# Reading a nanobody interface on an ImmA/IrrE metallo-endopeptidase

A helix-borne tryptophan, with an arginine and a leucine about a turn away, marks this site on an ImmA/IrrE family metallo-endopeptidase from Dermacoccus. The binder is a nanobody of 115 residues. All structures and outcomes here are predictions from a model, untested in the laboratory.

The target sequence is: MTVADLVLLAESMGVFVRWAPAASMDELAVYQHATRTIWLRDGRADMPTRCSLAHELGHAHYRHEPHGDYRAQERSADEWAARLLISEDEYRSAERLVGHEVGALARELDVTHRLVIAWRRCHKAA

The starting nanobody is: QVQLVESGGGLVQAGGSLRLSCAASGFTYEIVKVAWYRQAPGKEREWVAAIIPGIGTTKYADSVKGRFTISRDNAKNTVYLQMNSLKPEDTAVYYCYVFSSGDYWGQGTQVTVSA

Computed backbone of the complex, before any changes:
């Protein structure tokens, strides 16, 4: 999935996506539930932007609010983003190619280490 | 309560066609991705096709590309797998998978392709 695909997905979920100048925010992305808006930091590389946008879409999907359990919300958003960006087929093909090391898998799958770890967490109980 | 109901499986001669349906109901959260998997006797489950209903993006396994088409009915929360030019190698139990708040699986529908 591309950043453009993720923006279209956000729109289909009733979520606005806005770009902010890099100087105006420290985070790569942030979700504001009150307005159902995701702010993206402009001027960043594709992979960090794509992964951050998917993570914030996870918050939007679950309708997370600022007063909720932060750790649980972050875990759920990471797991949601991992399921969105990494199919089981893609993961298993990457494992066959580069082995089980998280860094090697993250490079092969073109995602963050955090999303590889989150993917494994979602699929351990099988 | 969440329900996934597969239908459309059956027996067909090689070269024939079948249309599988996956009807989803009872979800509290949006349906984000729908996929078809299949499992032949003595083999591991394999991914076949996927769709992201919100944006219509589709993907296919190489073994079915050009023969199978995944699509959806926006009004009905129903996803279809049109299977054309069927081969005996396509014989398997076909499972609907839904990603929403977590992973959901249907019970499966048998597809048998005779020579």
């Amino acid at each position: 999935m591309t950043v453009a695909d993720l923006v279209l997905l956000a729109e289909s979920m009733g979520v606005f996506v806005r770009w902010a100048p890099a100087a105006s925010m420290d985070e790569l992305a942030v979700y504001q539930h009150a307005t159902r808006t995701i702010w993206l930091r402009d001027g960043r590389a594709d992979m960090p932007t794509r992964c951050s946008l998917a993570h914030e879409l996870g918050h939007a999907h679950y309708r997370h609010e600022p007063h909720g359990d932060y750790r649980a919300q972050e875990r759920s958003a990471d797991e949601w983003a991992a399921r969105l960006l990494i199919s089981e087929d893609e993961y298993r093909s990457a494992e066959r190619l580069v082995g089980h090391e998280v860094g090697a898998l993250a490079r092969e799958l073109d995602v963050t280490h955090r999303l590889v770890i989150a993917w494994r967490r979602c699929h351990k109980a099988a | 309560q969440v329900q996934l109901v597969e239908s459309g499986g059956g027996l067909v001669q090689a070269g024939g066609s079948l249309r599988l349906s996956c009807a989803a109901s009872g979800f509290t959260y949006e349906i984000v991705k729908v996929a078809w998997y299949r499992q032949a006797p003595g083999k591991e489950r394999e991914w076949v096709a996927a769709i992201i209903p919100g944006i219509g993006t589709t993907k296919y396994a190489d073994s079915v590309k050009g023969r199978f088409t995944i699509s959806r009915d926006n009004a009905k929360n129903t996803v279809y797998l049109q299977m054309n030019s069927l081969k005996p190698e396509d014989t398997a139990v076909y499972y609907c998978y839904v990603f929403s708040s977590g992973d959901y699986w249907g019970q499966g529908t048998q597809v048998t392709v005779s020579a």

Numbering runs sequentially along each chain, without an antibody scheme. Each mutant is made from the best design so far and compared with it, and its substitutions are kept only if it does better.

## The aromatic patch and the loops around it

Does F99E, in the binder's CDR3, sacrifice predicted binding strength? Yes, a great deal of it. The phenylalanine rests against the target's W80, R83 and L84, whereas the glutamate mutant cannot be placed reliably on the target. A negative charge might look like a good partner for R83, but this patch probably needs a broad nonpolar face, which a carboxylate cannot supply.

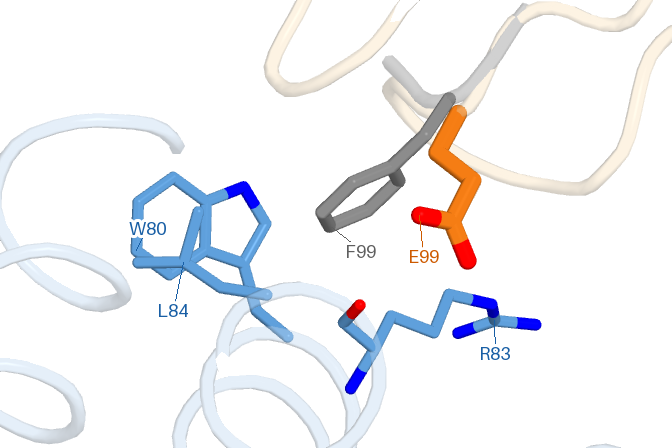
F99E is laid onto the earlier pose beside target W80, R83 and L84, with the old side chain gray, the new one orange and target residues blue. The close-ups each come from a single predicted structure, whose polar contacts are dashed; only those that persist from model to model count as bonds in the text.

Might Y29F+G54N be expected to bind more poorly? Yes, poorer binding is expected. In CDR1, phenylalanine lies against the target's H61 and Y62 just as tyrosine does. In CDR2, asparagine turns a glancing contact with target S12 into a closer fit with a hydrogen bond. These contacts do not explain the loss, and either substitution could be responsible.

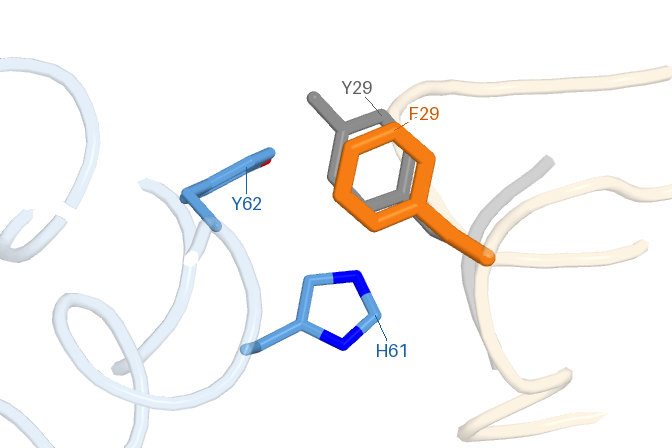
Y29F is shown with target H61 and Y62.

Does I52M+S101V reduce how well the modelled binder holds on? Yes, the hold is greatly reduced. Beforehand, I52 in CDR2 sits against the target's M1, and the backbone of S101 in CDR3 hydrogen-bonds to target Y62. Afterwards, no dependable binding arrangement emerges. A longer chain at 52 or a branched one at 101 could disturb the fit, and this pair cannot separate the two.

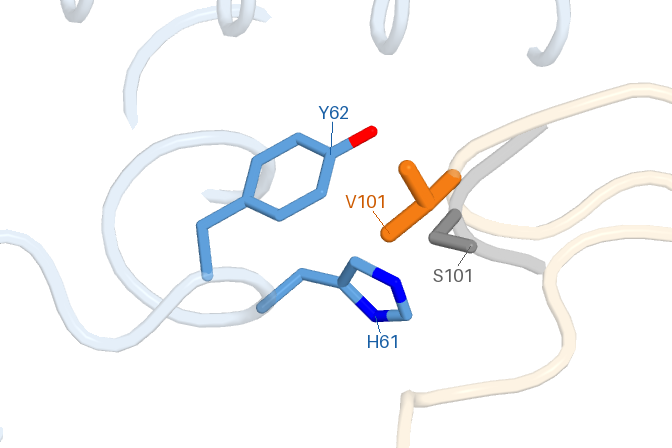
S101V is laid onto the earlier pose near target H61 and Y62.

Is I52V+G102L predicted to bind less or more avidly than the best design so far? About equally avidly. The shorter valine only brushes the target's M1 and L9, and leucine at 102 in CDR3 grazes target R83 much as glycine does. The binder's S101 also settles against target Y62. Both substitutions seem tolerated, although a small loss could be hiding a small gain.

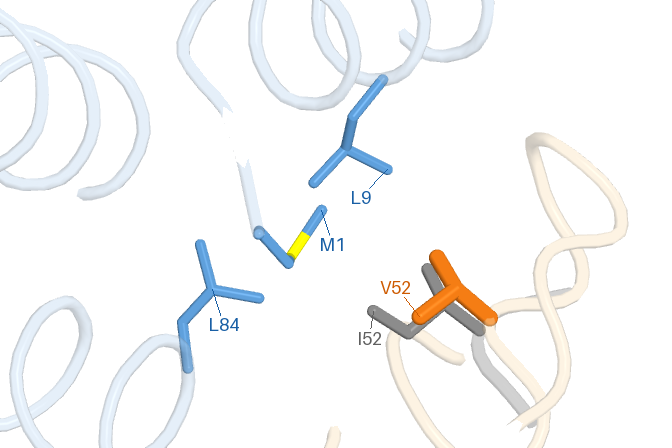
I52V is shown with target M1, L9 and L84.

## Around the target's arginines

Would you expect E30I, in CDR1, to loosen the hold? No, the predicted hold is essentially unchanged. The glutamate's salt bridge with target R63 disappears, and isoleucine leans on target M13 instead. Perhaps the nonpolar contact compensates, or perhaps the bridge is worth little, as is common where water competes for the charges.

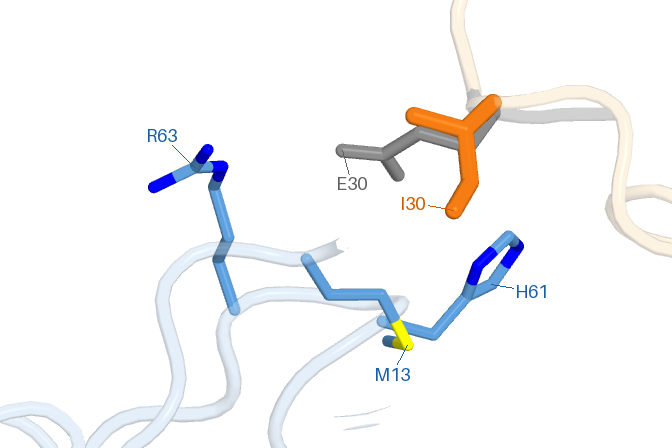
E30I is shown with target M13, H61 and R63.

Does K33L, also in CDR1, sacrifice computed binding strength? Yes, and the sacrifice is large. Lysine donates a hydrogen bond to the backbone of target R83, while the leucine mutant has no trustworthy bound position. Leucine is shorter and has no side-chain donor, so this position likely needs lysine's reach and polar tip.

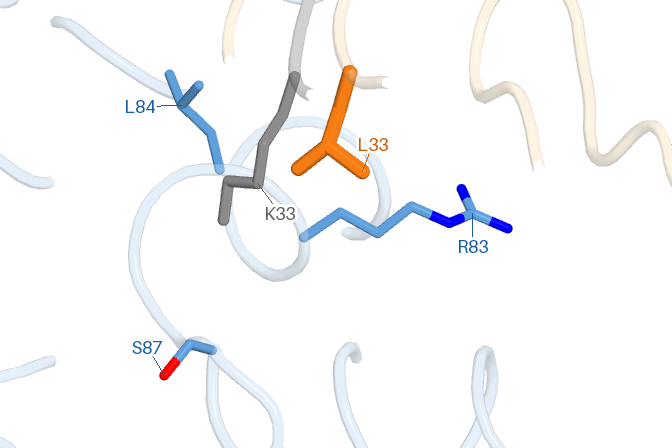
K33L is shown with target R83, L84 and S87.

Might S101I+G102L be expected to bind more poorly? Yes, much poorer binding is expected. The original binder has a backbone hydrogen bond from S101 to target Y62 and a faint contact from G102 to target R83, but the mutant's placement is too uncertain to read. Since G102L is tolerated alongside I52V, suspicion falls on the bulky isoleucine at 101, though it is not tested alone.

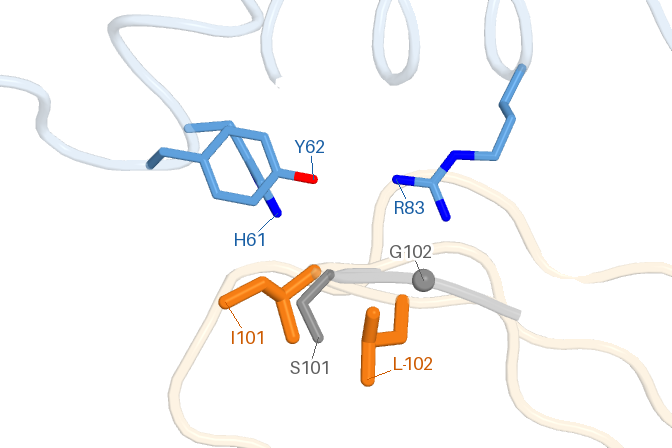
S101I+G102L is shown with target H61, Y62 and R83.

Does G102Q reduce the binder's modelled hold? No, the hold becomes firmer, and G102Q is carried forward. Glutamine, like glycine, only skims target R83. The new contacts appear elsewhere: binder E30 meets target M13 and hydrogen-bonds to H61, and the backbone of binder S101 also bonds to H61. The benefit thus looks indirect, perhaps a small shift in how the loops sit.

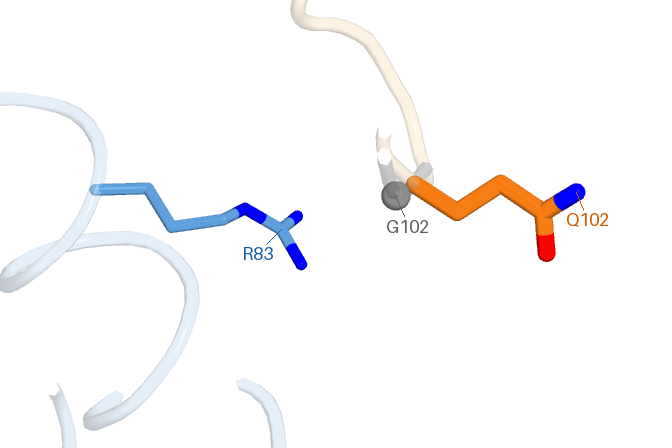
G102Q is shown with target R83.

## The target's first helix and the binder's CDR3

Is T57R+F99W predicted to bind less or more avidly? More avidly, and both substitutions join the best design so far. In CDR2, threonine has no lasting contact, whereas arginine reaches the target's M1 and forms a salt bridge with D5. Tryptophan covers the same target residues as phenylalanine, W80, R83 and L84, with a larger ring system.

Elsewhere, binder E30 gains a salt bridge with target R36 and binder Y97 a hydrogen bond to R83, while binder S101 loses its backbone bonds to H61, Y62 and R83. Both charge pairing and a broader aromatic face could help, so neither substitution earns the credit alone.

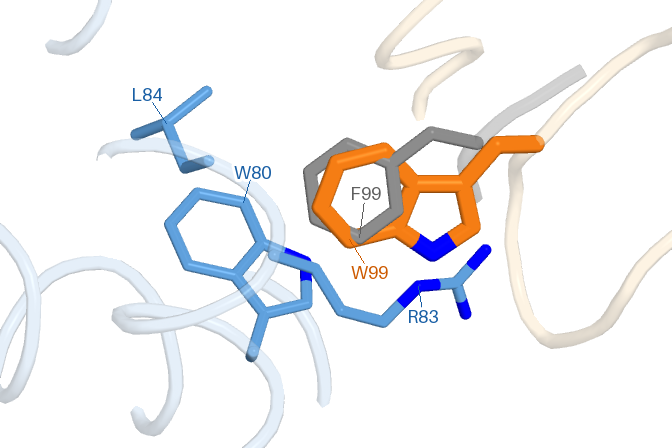
F99W is shown with target W80, R83 and L84.

Would you expect I52M by itself to loosen the hold? Yes, the predicted hold loosens drastically. Isoleucine nestles against target M1, but with methionine the model finds no convincing complex. Given that valine is tolerated in its paired mutant, the position seems to prefer a compact, branched side chain to a long, flexible one. I52M could therefore account for the earlier loss with I52M+S101V.

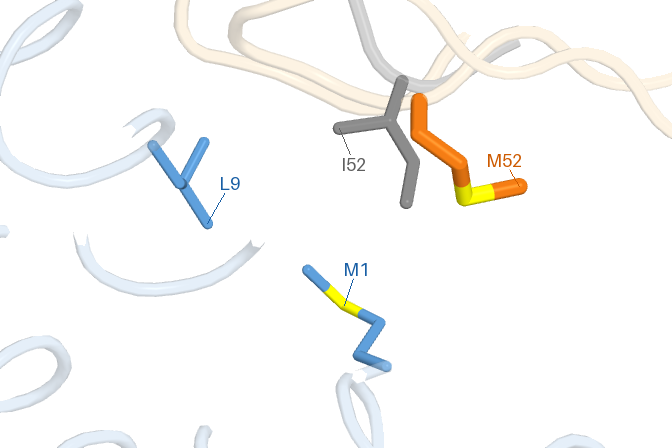
I52M is laid onto the earlier pose near target M1 and L9.

Does Y97F+S100D, both in CDR3, sacrifice predicted binding strength? Yes, severely. Binder Y97 hydrogen-bonds to target R83 and the backbone of S100 to target H61, and the mutant yields no reliable arrangement. Phenylalanine lacks tyrosine's hydroxyl, while aspartate brings a charge to a closely apposed stretch of loop. Either could be costly.

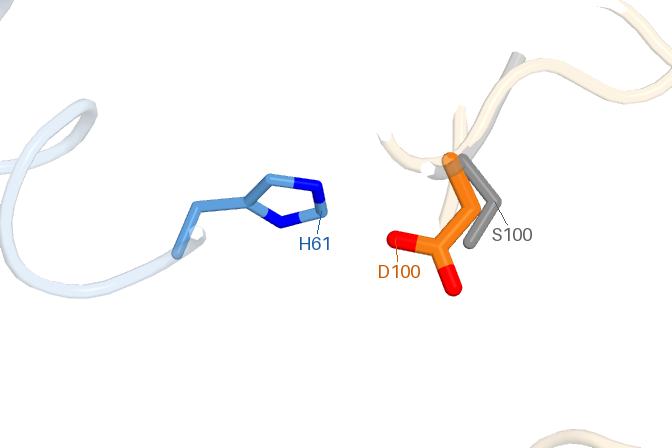
S100D is laid onto the earlier pose beside target H61.

## CDR1 and the histidine–tyrosine pair

Might Y29K be expected to bind more poorly? No, binding should be similar. Lysine lies along the target's H61 and Y62 as tyrosine does, and binder K59 picks up a salt bridge with target D89. The hydrocarbon stretch of lysine may stand in for the ring. Tyrosine's hydroxyl also appears dispensable, which makes G54N the likelier cause of the loss in Y29F+G54N.

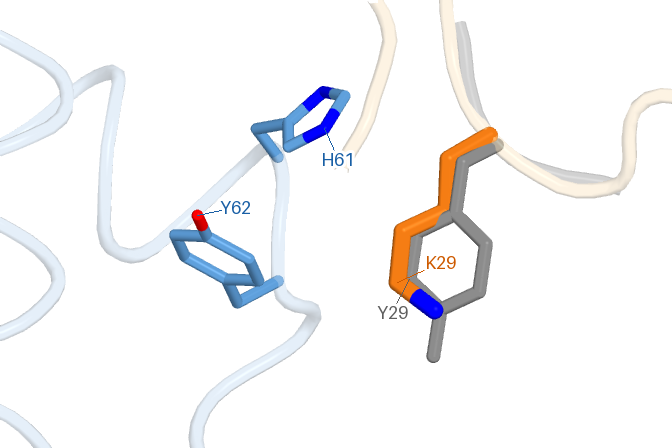
Y29K is shown with target H61 and Y62.

Does E30P+V32I reduce the computed hold? Yes, the hold is reduced. Proline keeps the contact with target M13 but gives up glutamate's salt bridges with R36 and R63 and its hydrogen bond to H61. Isoleucine at 32 extends valine's contact with target W80 to include M13 and H61.

Nearby, the backbone of binder T28 bonds to target R63, and binder Y29 trades target Y62 for R63. Because E30I is neutral in an earlier design, lost charge may not be the whole explanation. Proline's rigidity or the extra bulk at 32 could be reshaping CDR1.

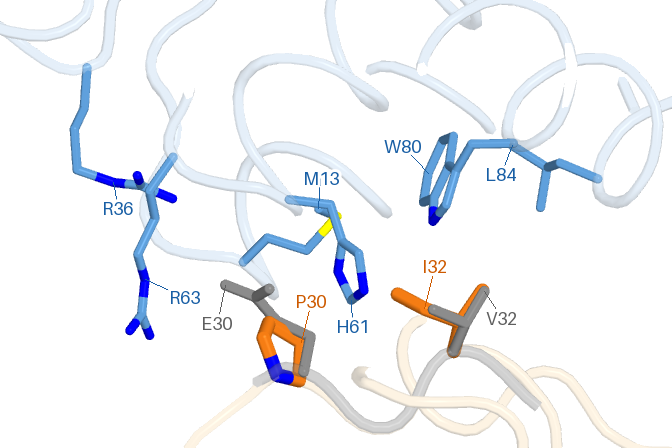
E30P+V32I is shown with target M13, R36, H61, R63, W80 and L84.

## Along the edges of the site

Is R57N+S101G predicted to bind less or more avidly than the best design so far? More avidly, and both are kept. Asparagine replaces arginine's salt bridge to target D5 with a hydrogen bond and leaves M1 behind. Serine at 101 only grazes the target's H61 and Y62, and glycine lightly touches these plus W80 and R83.

Binder K33 now hydrogen-bonds to the backbones of target R83 and L84 and rests against L84. Removing the side chain at 101 may let the binder seat more closely, though the two substitutions are not separated. A positive charge at 57 is evidently not required.

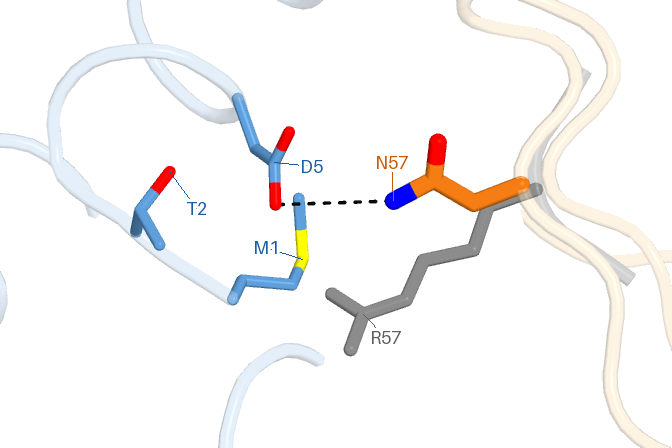
R57N is shown with target M1, T2 and D5.

Would you expect E30D to loosen the hold? No, the predicted hold stays about the same. The shorter aspartate keeps the contact with target M13 and the salt bridge with R63, but loses glutamate's links to R36 and H61. As with E30I, polar contacts from this position seem to matter less than their appearance suggests.

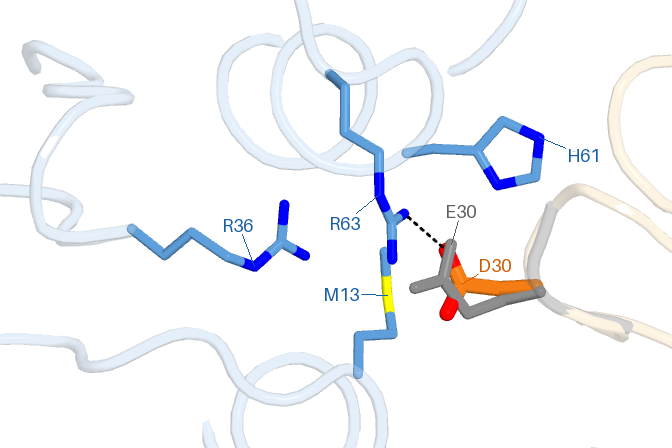
E30D is shown with target M13, R36, H61 and R63.

Does G54S+G101L sacrifice modelled binding strength? Yes, heavily. Serine adds a hydrogen bond to target S12, which glycine only brushes, and leucine presses against target Y62 in place of glycine's light contacts. Meanwhile, binder Y29 loses target Y62, binder E30 its bridge to R36, and binder K33 its bond to the R83 backbone.

Leucine may prop the interface open, consistent with the losses in mutants carrying valine or isoleucine at 101. Yet both mutants that replace G54 also fare worse, so the blame remains unassigned.

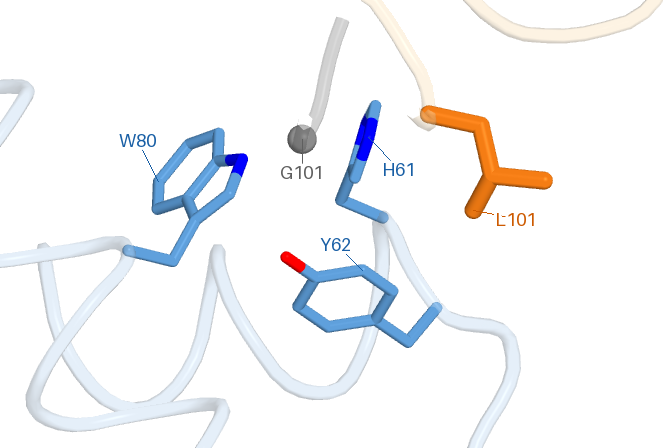
G101L is shown with target H61, Y62 and W80.

## What this target wants

The best design overall differs from the start by T57N+F99W+S101G+G102Q. It is predicted to bind far better, with a confidently modelled interface.

Its sequence is: QVQLVESGGGLVQAGGSLRLSCAASGFTYEIVKVAWYRQAPGKEREWVAAIIPGIGNTKYADSVKGRFTISRDNAKNTVYLQMNSLKPEDTAVYYCYVWSGQDYWGQGTQVTVSA

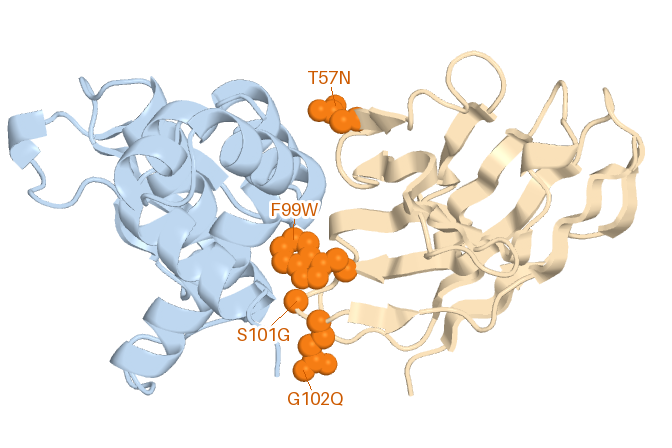
The final complex shows the target in pale blue, the binder in pale orange and the side chains that differ from the start as orange spheres.

The predictions favor an aromatic side chain at binder position 99 over the target's W80, R83 and L84, and lysine at 33 to reach the backbone there. Binder V32 against W80, and Y97 and D103 engaging R83, complete this patch, though their individual contributions are not isolated.

At the target's N-terminal end, the predictions favor a compact, branched residue at binder position 52. The best design also sets I55 against target D5, L8 and L9, and uses a polar residue at 57 to reach D5. In CDR3, glycine at 101 and glutamine at 102 are favored, apparently for how they let neighboring residues sit. Binder positions 29 and 30 are more forgiving.

The predictions argue against glutamate at 99, leucine at 33 and methionine at 52, each damaging alone. On evidence from paired substitutions only, they also discourage bulky nonpolar residues at 101, replacing G54, and the combinations Y97F+S100D and E30P+V32I.